User: An arginine on one of the target's helices sits where both antibody chains meet it. The target is a death domain-containing protein from Percomorphaceae, and the binder is an antibody Fv. What holds them together?

Target sequence: MSTDVPAVPPRPNGDDCRLPDSVLQNVPSDRELSRLASRLGAEWEMVLLDLGVSAEALYRCRSDHSLNTQAAALASLVLWRRSEGRKATLGRLLRSLEAAGVHPSVLEDAVMC

Starting Fv: VH: EVKLLESGPGLVQPSQTLSLTCTVSGFSLTSRKVSWVRQPPGKGLEWIAAIYRYGRTYYNSALKSRLSINRDTSKSQVFLKMNSLQTEDTAIYFCTRISKNGAIEYWGPGTMVTVSS VL: DIQMTQSPPSLSASLGDKVTITCQASQDIFNDLAWYQQKPGKAPRQLIRYASTLELGTPSRFSGSGSGRDFSFSISNVASEDIASYYCLQYLTDPTFGAGTKLEIK

Folding the sequences together gives this model.
Amino acid sequence: MSTDVPAVPPRPNGDDCRLPDSVLQNVPSDRELSRLASRLGAEWEMVLLDLGVSAEALYRCRSDHSLNTQAAALASLVLWRRSEGRKATLGRLLRSLEAAGVHPSVLEDAVMC
Amino acid sequence: EVKLLESGPGLVQPSQTLSLTCTVSGFSLTSRKVSWVRQPPGKGLEWIAAIYRYGRTYYNSALKSRLSINRDTSKSQVFLKMNSLQTEDTAIYFCTRISKNGAIEYWGPGTMVTVSS
Amino acid sequence: DIQMTQSPPSLSASLGDKVTITCQASQDIFNDLAWYQQKPGKAPRQLIRYASTLELGTPSRFSGSGSGRDFSFSISNVASEDIASYYCLQYLTDPTFGAGTKLEIK
Repeated sequence: MSTDVPAVPPRPNGDDCRLPDSVLQNVPSDRELSRLASRLGAEWEMVLLDLGVSAEALYRCRSDHSLNTQAAALASLVLWRRSEGRKATLGRLLRSLEAAGVHPSVLEDAVMC
Repeated sequence: EVKLLESGPGLVQPSQTLSLTCTVSGFSLTSRKVSWVRQPPGKGLEWIAAIYRYGRTYYNSALKSRLSINRDTSKSQVFLKMNSLQTEDTAIYFCTRISKNGAIEYWGPGTMVTVSS
Repeated sequence: DIQMTQSPPSLSASLGDKVTITCQASQDIFNDLAWYQQKPGKAPRQLIRYASTLELGTPSRFSGSGSGRDFSFSISNVASEDIASYYCLQYLTDPTFGAGTKLEIK
């Protein structure tokens, strides 16, 4: 039995919480980023690196929020959104989450579909 | 009809490991999140752990080192283990279903666990 | 972790009164706040989602308001069946309950 983050399973047919393409083009809100940050574990740095946030910027966010992974992840996601503007879409975020082995349902739950 | 039903040992001794089972019906464990909430007698509610649709787990940070949540989706069962029990762990333990928005939408009737020295 | 400060810890009311319970979050939780009723010996029941939206089957004399950090829950026209403990729950992050408010009828 697994009690930790499992290997990423295949998405089952008929999953009723899929984000439509029109939603994937939106920039995530503060609420959505807050939910996501609280649900990322150790993957948060890999996700942010894949999103293009520099290692130096991530070091600063971790340093500014030591011992609070959720706050560091949120600060980094806000930095990413600010730096990318209209290109900081949920679709872009989904791709980096999947590349880091985070199941799509983690983002879907943060958006509350 | 959504139902959650807890089962557990009732009485356990300090330092032992608690094992609880929640049997669910009316939904798939791959479609909704399940959590555990406990309530010491005469006291408030405390969220303690959750298992998400595809197996990702989350724990109350104060209890995390002693907790393990897992499941068997084919049997519609969720399992909670808590190590190193103390008398302060005496509580009613509720199995719950978390809504898509994150709130707790369904509760089991709860099972009483007494940890007596 | 987000802390929820609920007050008062207990209330005594007469039938027909209006009572109000408050919860304050340690940080902005937007409107990700729910209210629960727990009658003695029973599991809690959700009354309100999103700070102010009544769940199906919740009598209209119950209400909720607030956003951000400050939230209120009220019962107008208190009835004997309202004897219960009431809890707020934030669900922006890993859920956190307020300490609860016990309502008694005098």

Reply: That arginine is Arg39. VH Tyr52, VH Arg56, VH Tyr58 and VL Leu92 hydrogen-bond to it. Nearby, VL Asp32 pairs with Arg31 and Arg35, while VH Lys33 and VH Arg53 face an acidic patch formed by Asp15, Glu108 and Asp109.

All structures and binding outcomes here are computed, not measured. Numbering runs sequentially along each chain, and residues without a VH or VL label belong to the target.

User: What does VH Y52F/Y54K/Y59W do to this parent?

Reply: Predicted affinity is lower. VH Phe52 lacks the hydroxyl that bonded to Arg39, and VH Lys54 trades contacts with Asp15, His103 and Ser105 for a salt bridge to Glu108. VH position 59 makes no lasting contact either way. The pose shifts, and VH Arg53 loses its bridges to Glu108 and Asp109.

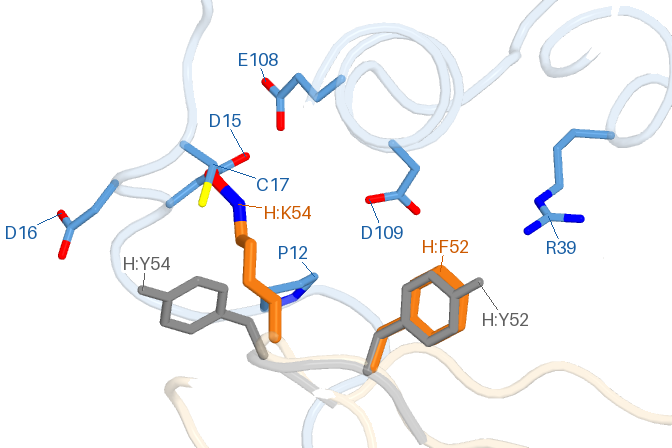
VH Y54K and Y52F near Asp15, Arg39, Glu108 and Asp109, with old side chains gray, new ones orange and target residues blue. The close-ups each come from a single predicted structure, whose polar contacts are dashed; the description keeps to bonds found in a majority of the models.

User: What about VH Y58K?

Reply: It ranks better and becomes the parent. The tyrosine bonded to the backbone of Arg39. In a shifted pose, the lysine still lies against Arg39 but bonds to the backbone of Ser38 and Leu40, whose carbonyls plausibly suit its flexible, charged tip.

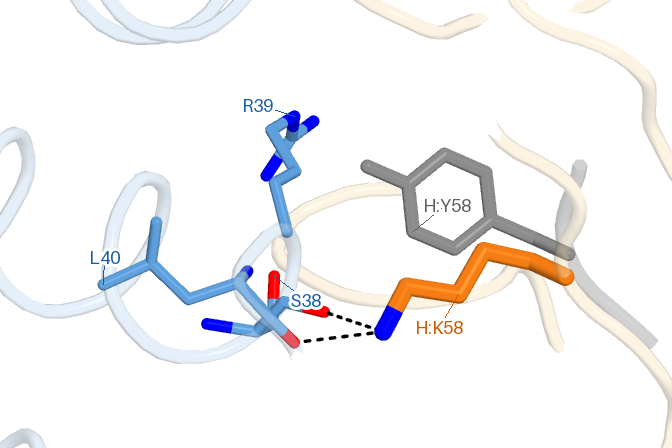
VH Y58K beside Ser38, Arg39 and Leu40.

User: And VH R32K/K100R/N101E?

Reply: Computed binding goes up, so all three carry forward. VH Arg32 had no stable contact, whereas the lysine lies along the Pro12 to Asp15 loop and pairs with Asp15. VH Lys100 only grazed the target; the arginine nestles against Asp15, Asp109 and Cys113 and bonds to the backbone of Glu108 and Val111. VH Glu101 gives up Met112 but adds a backbone bond to Arg39. Closer engagement of the acidic patch may explain the gain.

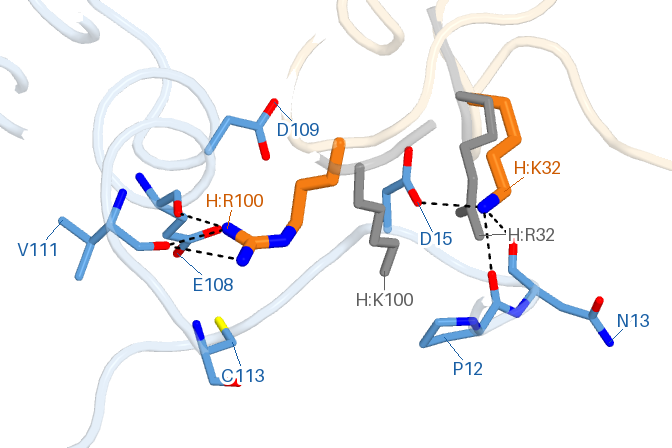
VH K100R and R32K near Asp15, Glu108, Asp109 and Val111.

User: How does VL R49K/T53Q/L92A fare?

Reply: It ranks far worse, and no reliable pose emerges. VL Arg49 sat near Arg11, VL Thr53 brushed Val8, and VL Leu92 rested on Ser34 and Arg35. Alanine would cover less of that helix, though the trial cannot single it out.

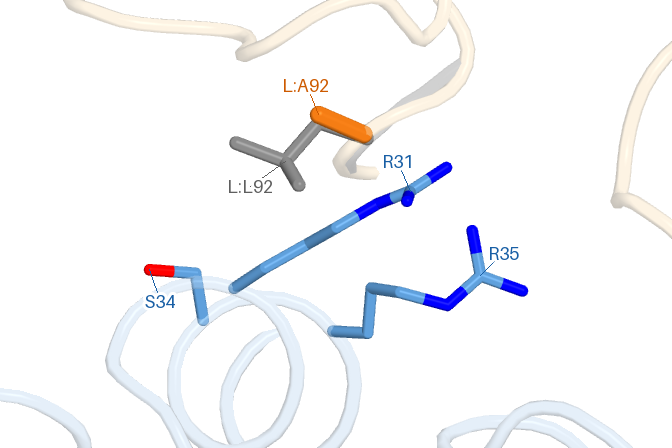
VL L92A near Arg31, Ser34 and Arg35.

User: What happens with VL Y91T?

Reply: Predicted affinity is much lower. The tyrosine only skimmed Arg35 and Arg39, and the threonine gains a backbone bond to Arg35. Across the interface, however, VH Ser31 loses its backbone bond to Asp15 and VH Lys32 loses packing on that loop, which may outweigh the gain.

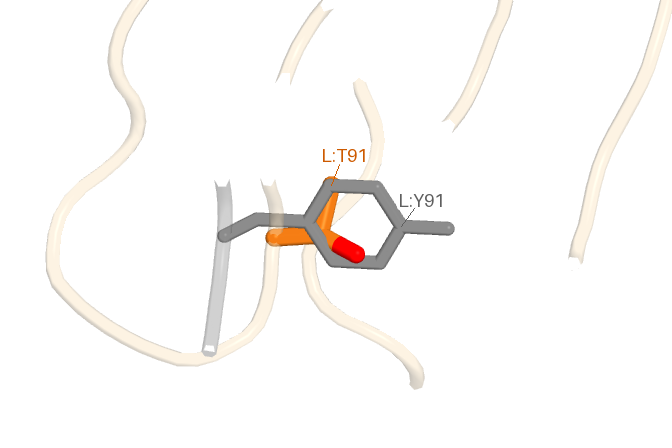
VL Y91T, with no target residue close enough to be drawn.

User: And VL L56F?

Reply: Computed binding is about level, and the parent stays. The leucine touched Ala7, while the ring touches Val8 and Pro9. VH picks up contacts with Pro12 and Asn13, to no clear benefit.

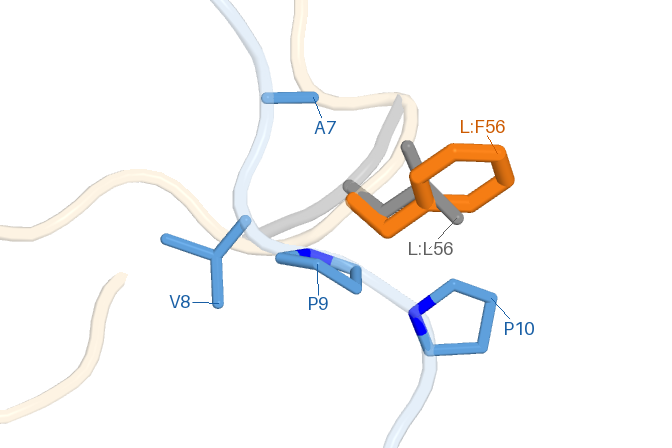
VL L56F beside Ala7, Val8, Pro9 and Pro10.

User: What of VH K33P with VL F30V/L56T?

Reply: The set is predicted to weaken binding greatly, and the pose becomes uncertain. Proline cannot keep VH Lys33's bridge to Asp109, valine is smaller than the ring that covered Asp30 and Arg31, and threonine replaces the leucine on Ala7. Any of these could contribute.

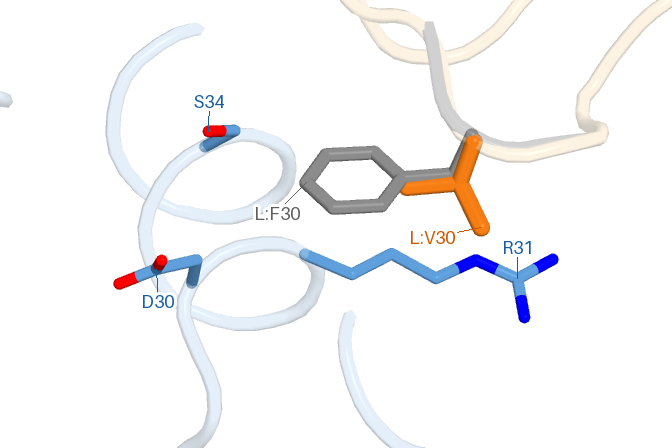
VL F30V near Asp30, Arg31 and Ser34.

User: How about VH K32R/K58Y with VL T93I?

Reply: Computed binding goes down sharply. The Fv takes a different pose, in which VH Arg32 keeps none of the lysine's hold on the Asp15 loop. VH Tyr58 bonds to Arg39 instead of Ser38 and Leu40, and VL Ile93 spreads from Ser38 onto Arg35 and Arg39. Losing the loop is a plausible cause.

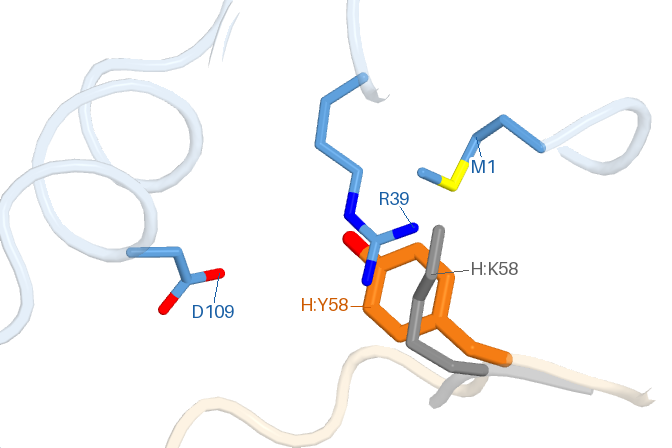
VH K58Y with Met1, Arg39 and Asp109.

User: What does VH R100K do?

Reply: Predicted affinity is essentially unchanged, so the parent keeps arginine. Lysine drops the bonds to the backbone of Glu108 and Val111, but stays against Asp15 and Cys113 and bridges to Asp109. Either long cation seems to serve, suggesting that K100R alone did not drive the earlier gain.

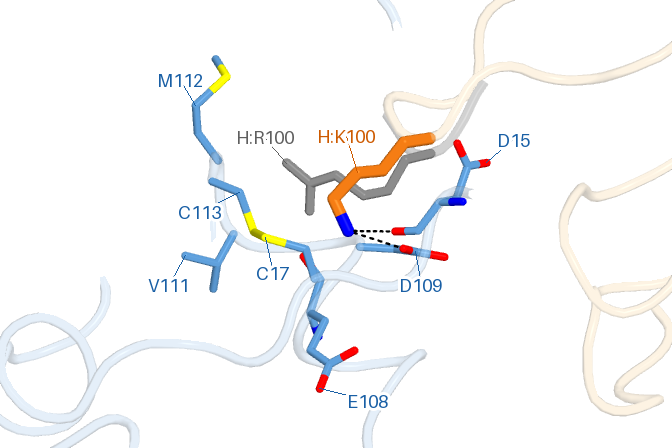
VH R100K among Asp15, Glu108, Asp109, Val111 and Cys113.

User: And VH G102L with VL F30I/E55D?

Reply: It ranks much worse, without a dependable pose. Leucine adds bulk where VH Gly102 grazed Arg39, isoleucine replaces the ring on Asp30 and Arg31, and aspartate shortens the side chain that paired with Arg11. Their effects cannot be separated.

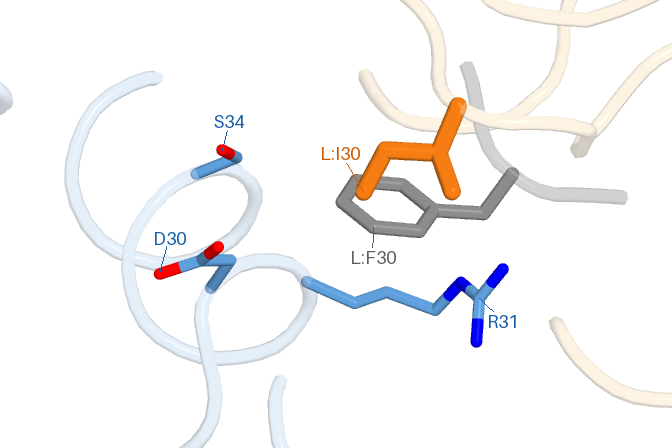
VL F30I near Asp30, Arg31 and Ser34.

User: What comes of VH K33G/R100S with VL L92Y?

Reply: These mutations are predicted to diminish binding severely, leaving the pose unresolved. They strip positive charges from beside Asp109 and put a larger ring where VL Leu92 met Ser34 and Arg35. The acidic patch probably needs those charges, though crowding could also matter.

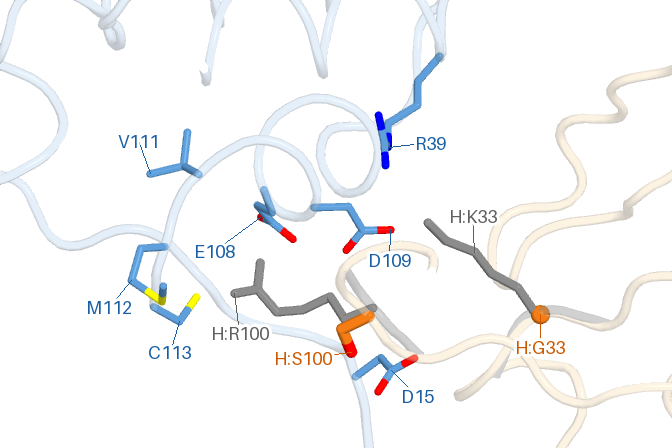
VH R100S and K33G near Asp15, Arg39 and Asp109.

User: How does VH K58Y with VL N31K/Y91T do?

Reply: It is predicted to strengthen binding and becomes the parent. VH Tyr58 exchanges the bonds to Ser38 and Leu40 for packing on Arg39 and a bond to its backbone, which VH Arg56 also regains. VL Thr91 goes beyond the tyrosine's light touch, bonding through its backbone to Arg35 and Arg39. VL Lys31 loses the asparagine's bond to Arg31.

Y91T alone ranked far worse, and tyrosine at VH 58 earlier ranked below lysine. The gain therefore seems to depend on the combination, and the contacts do not fully explain it.

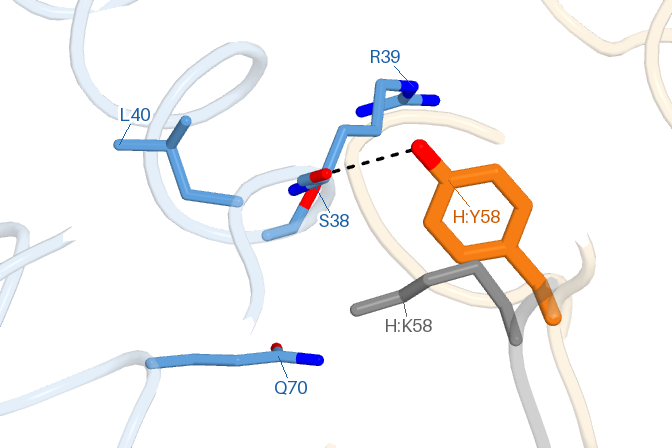
VH K58Y beside Ser38, Arg39, Leu40 and Gln70.

User: What about VH S31N/Y52S/Y54R?

Reply: Predicted affinity is far lower. VH Asn31 loses the backbone bond to Asp15, and VH Ser52 loses a faint contact with Arg39. VH Tyr54 lay on Asp16, His103 and Ser105; the arginine reaches Glu108 but sits near the like-charged Arg18. As the pose shifts, VH Lys32 and VH Lys33 lose their salt bridges.

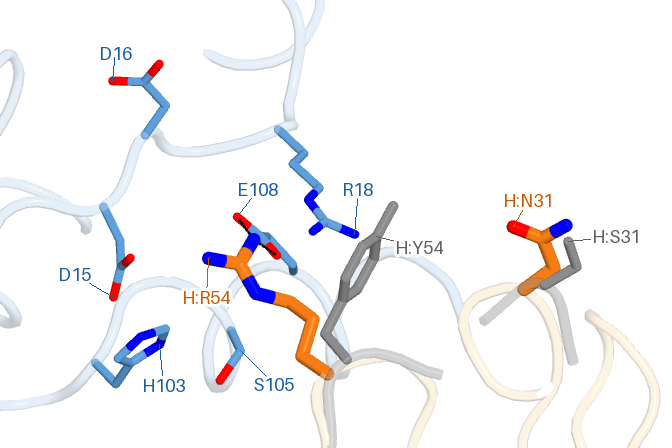
VH Y54R and S31N near Asp15, Asp16, Arg18 and Glu108.

User: And VH Y54L with VL L92V/D94E?

Reply: This ranks far worse. The pose moves, and VH Leu54 meets Cys113 instead of Asp16, His103 and Ser105. VL Val92 leaves Ser34, Arg35 and Arg39, and VL Glu94 loses the aspartate's slight contact with Ser38 and Gln70. Both chains appear to lose their footing.

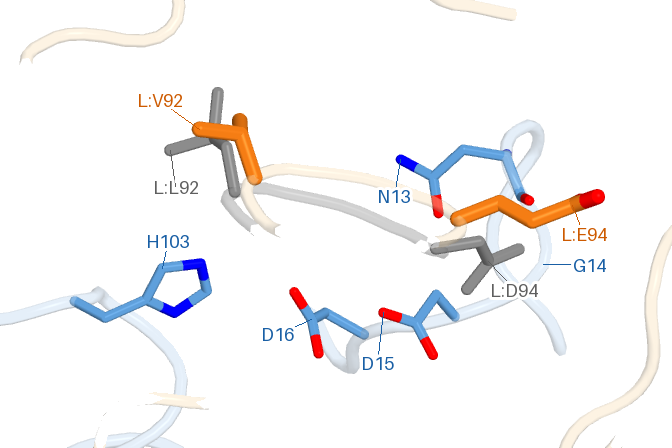
VL L92V and D94E with Asn13, Gly14, Asp15, Asp16 and His103.

User: What does VH Y52D do?

Reply: Computed binding goes down steeply. The tyrosine only brushed Arg39, and the aspartate makes no lasting contact. Yet VH Lys33 loses Asp109, VH Tyr54 loses packing on Asp16, and VH Tyr58 loses its bond to Arg39. The tyrosine may support its neighbors, or the new charge may disturb them.

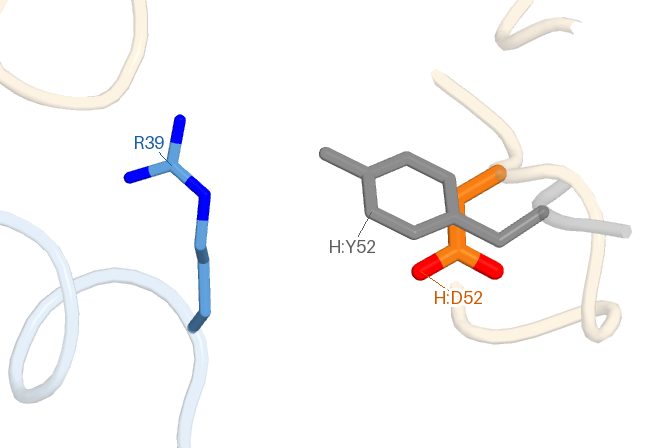
VH Y52D near Arg39.

User: How about VH Y54D/I98S with VL T91S?

Reply: It is predicted to diminish binding. VH Asp54 keeps His103 but loses Asp16 and Ser105, perhaps being too short and repelled by Asp16. VH Ser98 loses a glancing contact with Asp15, and VL Ser91 lacks the threonine's backbone bonds to Arg35 and Arg39.

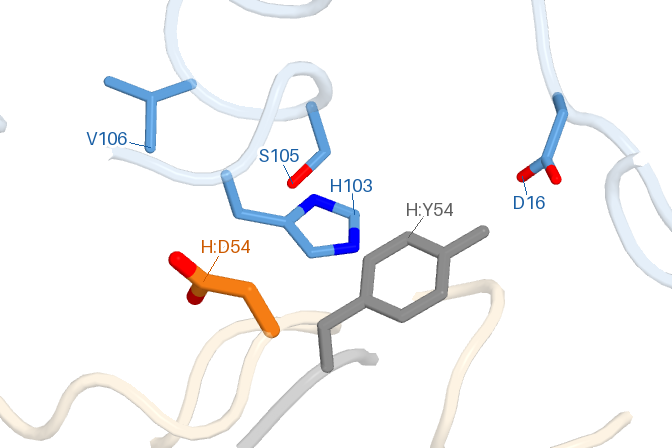
VH Y54D near Asp16, His103, Ser105 and Val106.

User: And VH S31N/R56T/R100Y?

Reply: Predicted affinity is much lower. VH Asn31 again gives up the bond to Asp15, and VH Thr56 loses the arginine's links to Arg39 and Glu43. VH Tyr100 rests on Asp15 and Met112 but forfeits the bridge to Asp109 and the backbone bonds. Packing seems a poor substitute for charge here.

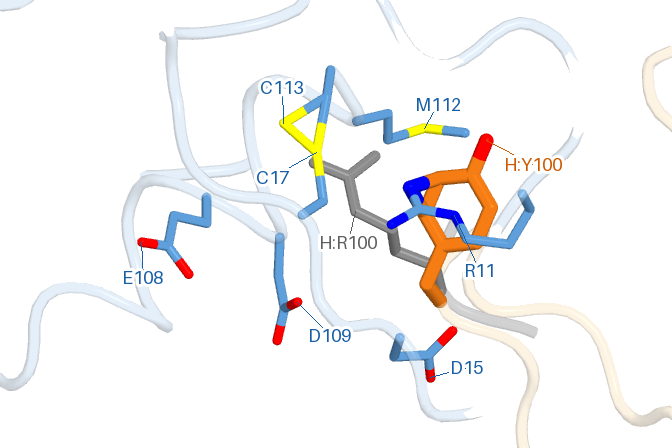
VH R100Y among Asp15, Glu108, Asp109, Met112 and Cys113.

User: What about VH E101D with VL D32T/D94N?

Reply: It ranks far worse, with no trustworthy pose. VH Glu101 made a backbone bond to Arg35, and VL Asp94 was peripheral. Threonine cannot reproduce VL Asp32's bridges to Arg31 and Arg35, which makes that mutation a likely but unproven cause.

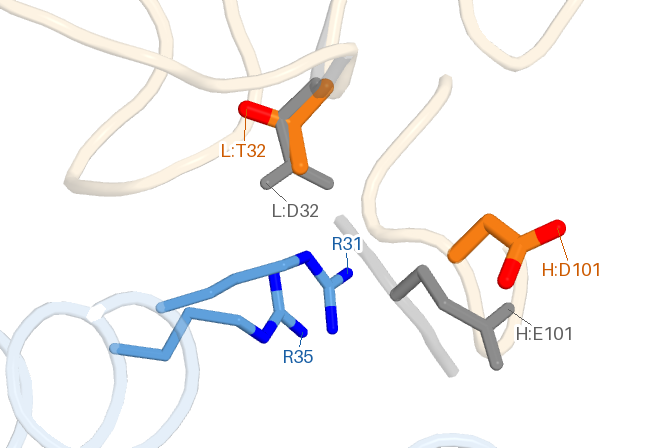
VH E101D and VL D32T near Arg31 and Arg35.

User: Which design is best overall?

Reply: The one carrying VH R32K/K100R/N101E and VL N31K/Y91T, with VH 58 back at tyrosine. It ranks far better than the start, and its interface is modelled with confidence.

Final Fv: VH: EVKLLESGPGLVQPSQTLSLTCTVSGFSLTSKKVSWVRQPPGKGLEWIAAIYRYGRTYYNSALKSRLSINRDTSKSQVFLKMNSLQTEDTAIYFCTRISREGAIEYWGPGTMVTVSS VL: DIQMTQSPPSLSASLGDKVTITCQASQDIFKDLAWYQQKPGKAPRQLIRYASTLELGTPSRFSGSGSGRDFSFSISNVASEDIASYYCLQTLTDPTFGAGTKLEIK

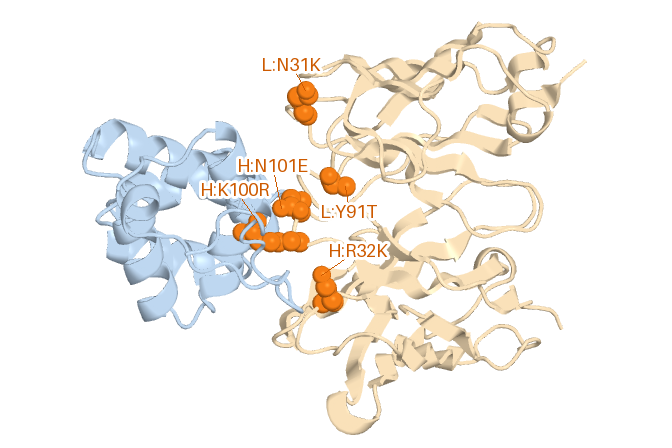
The whole final complex, with the target pale blue, the binder pale orange and side chains that differ from the start as orange spheres.

User: So what does this target want from a binder?

Reply: The predictions favor matching its oppositely charged patches. Asp15, Asp16 and Asp109 call for long cations: lysine at VH 32 and 33, arginine at VH 53, and arginine or lysine at VH 100. Arg31 and Arg35 call for an acid at VL 32. Between them, Arg39 takes hydrogen bonds from VH Arg56, which also pairs with Glu43, from VH Tyr58, and from the backbone of VL 91 and 92.

They also favor keeping serine at VH 31, tyrosine at VH 52 and 54, phenylalanine at VL 30 and leucine at VL 92, though most of that evidence comes from grouped mutations. They disfavor aspartate at VH 52, stripping charge from either side, and loosening the hold on the Asp15 loop. The preferred residues at VH 58 and VL 91 depend on their surroundings, so those positions are best judged in combination.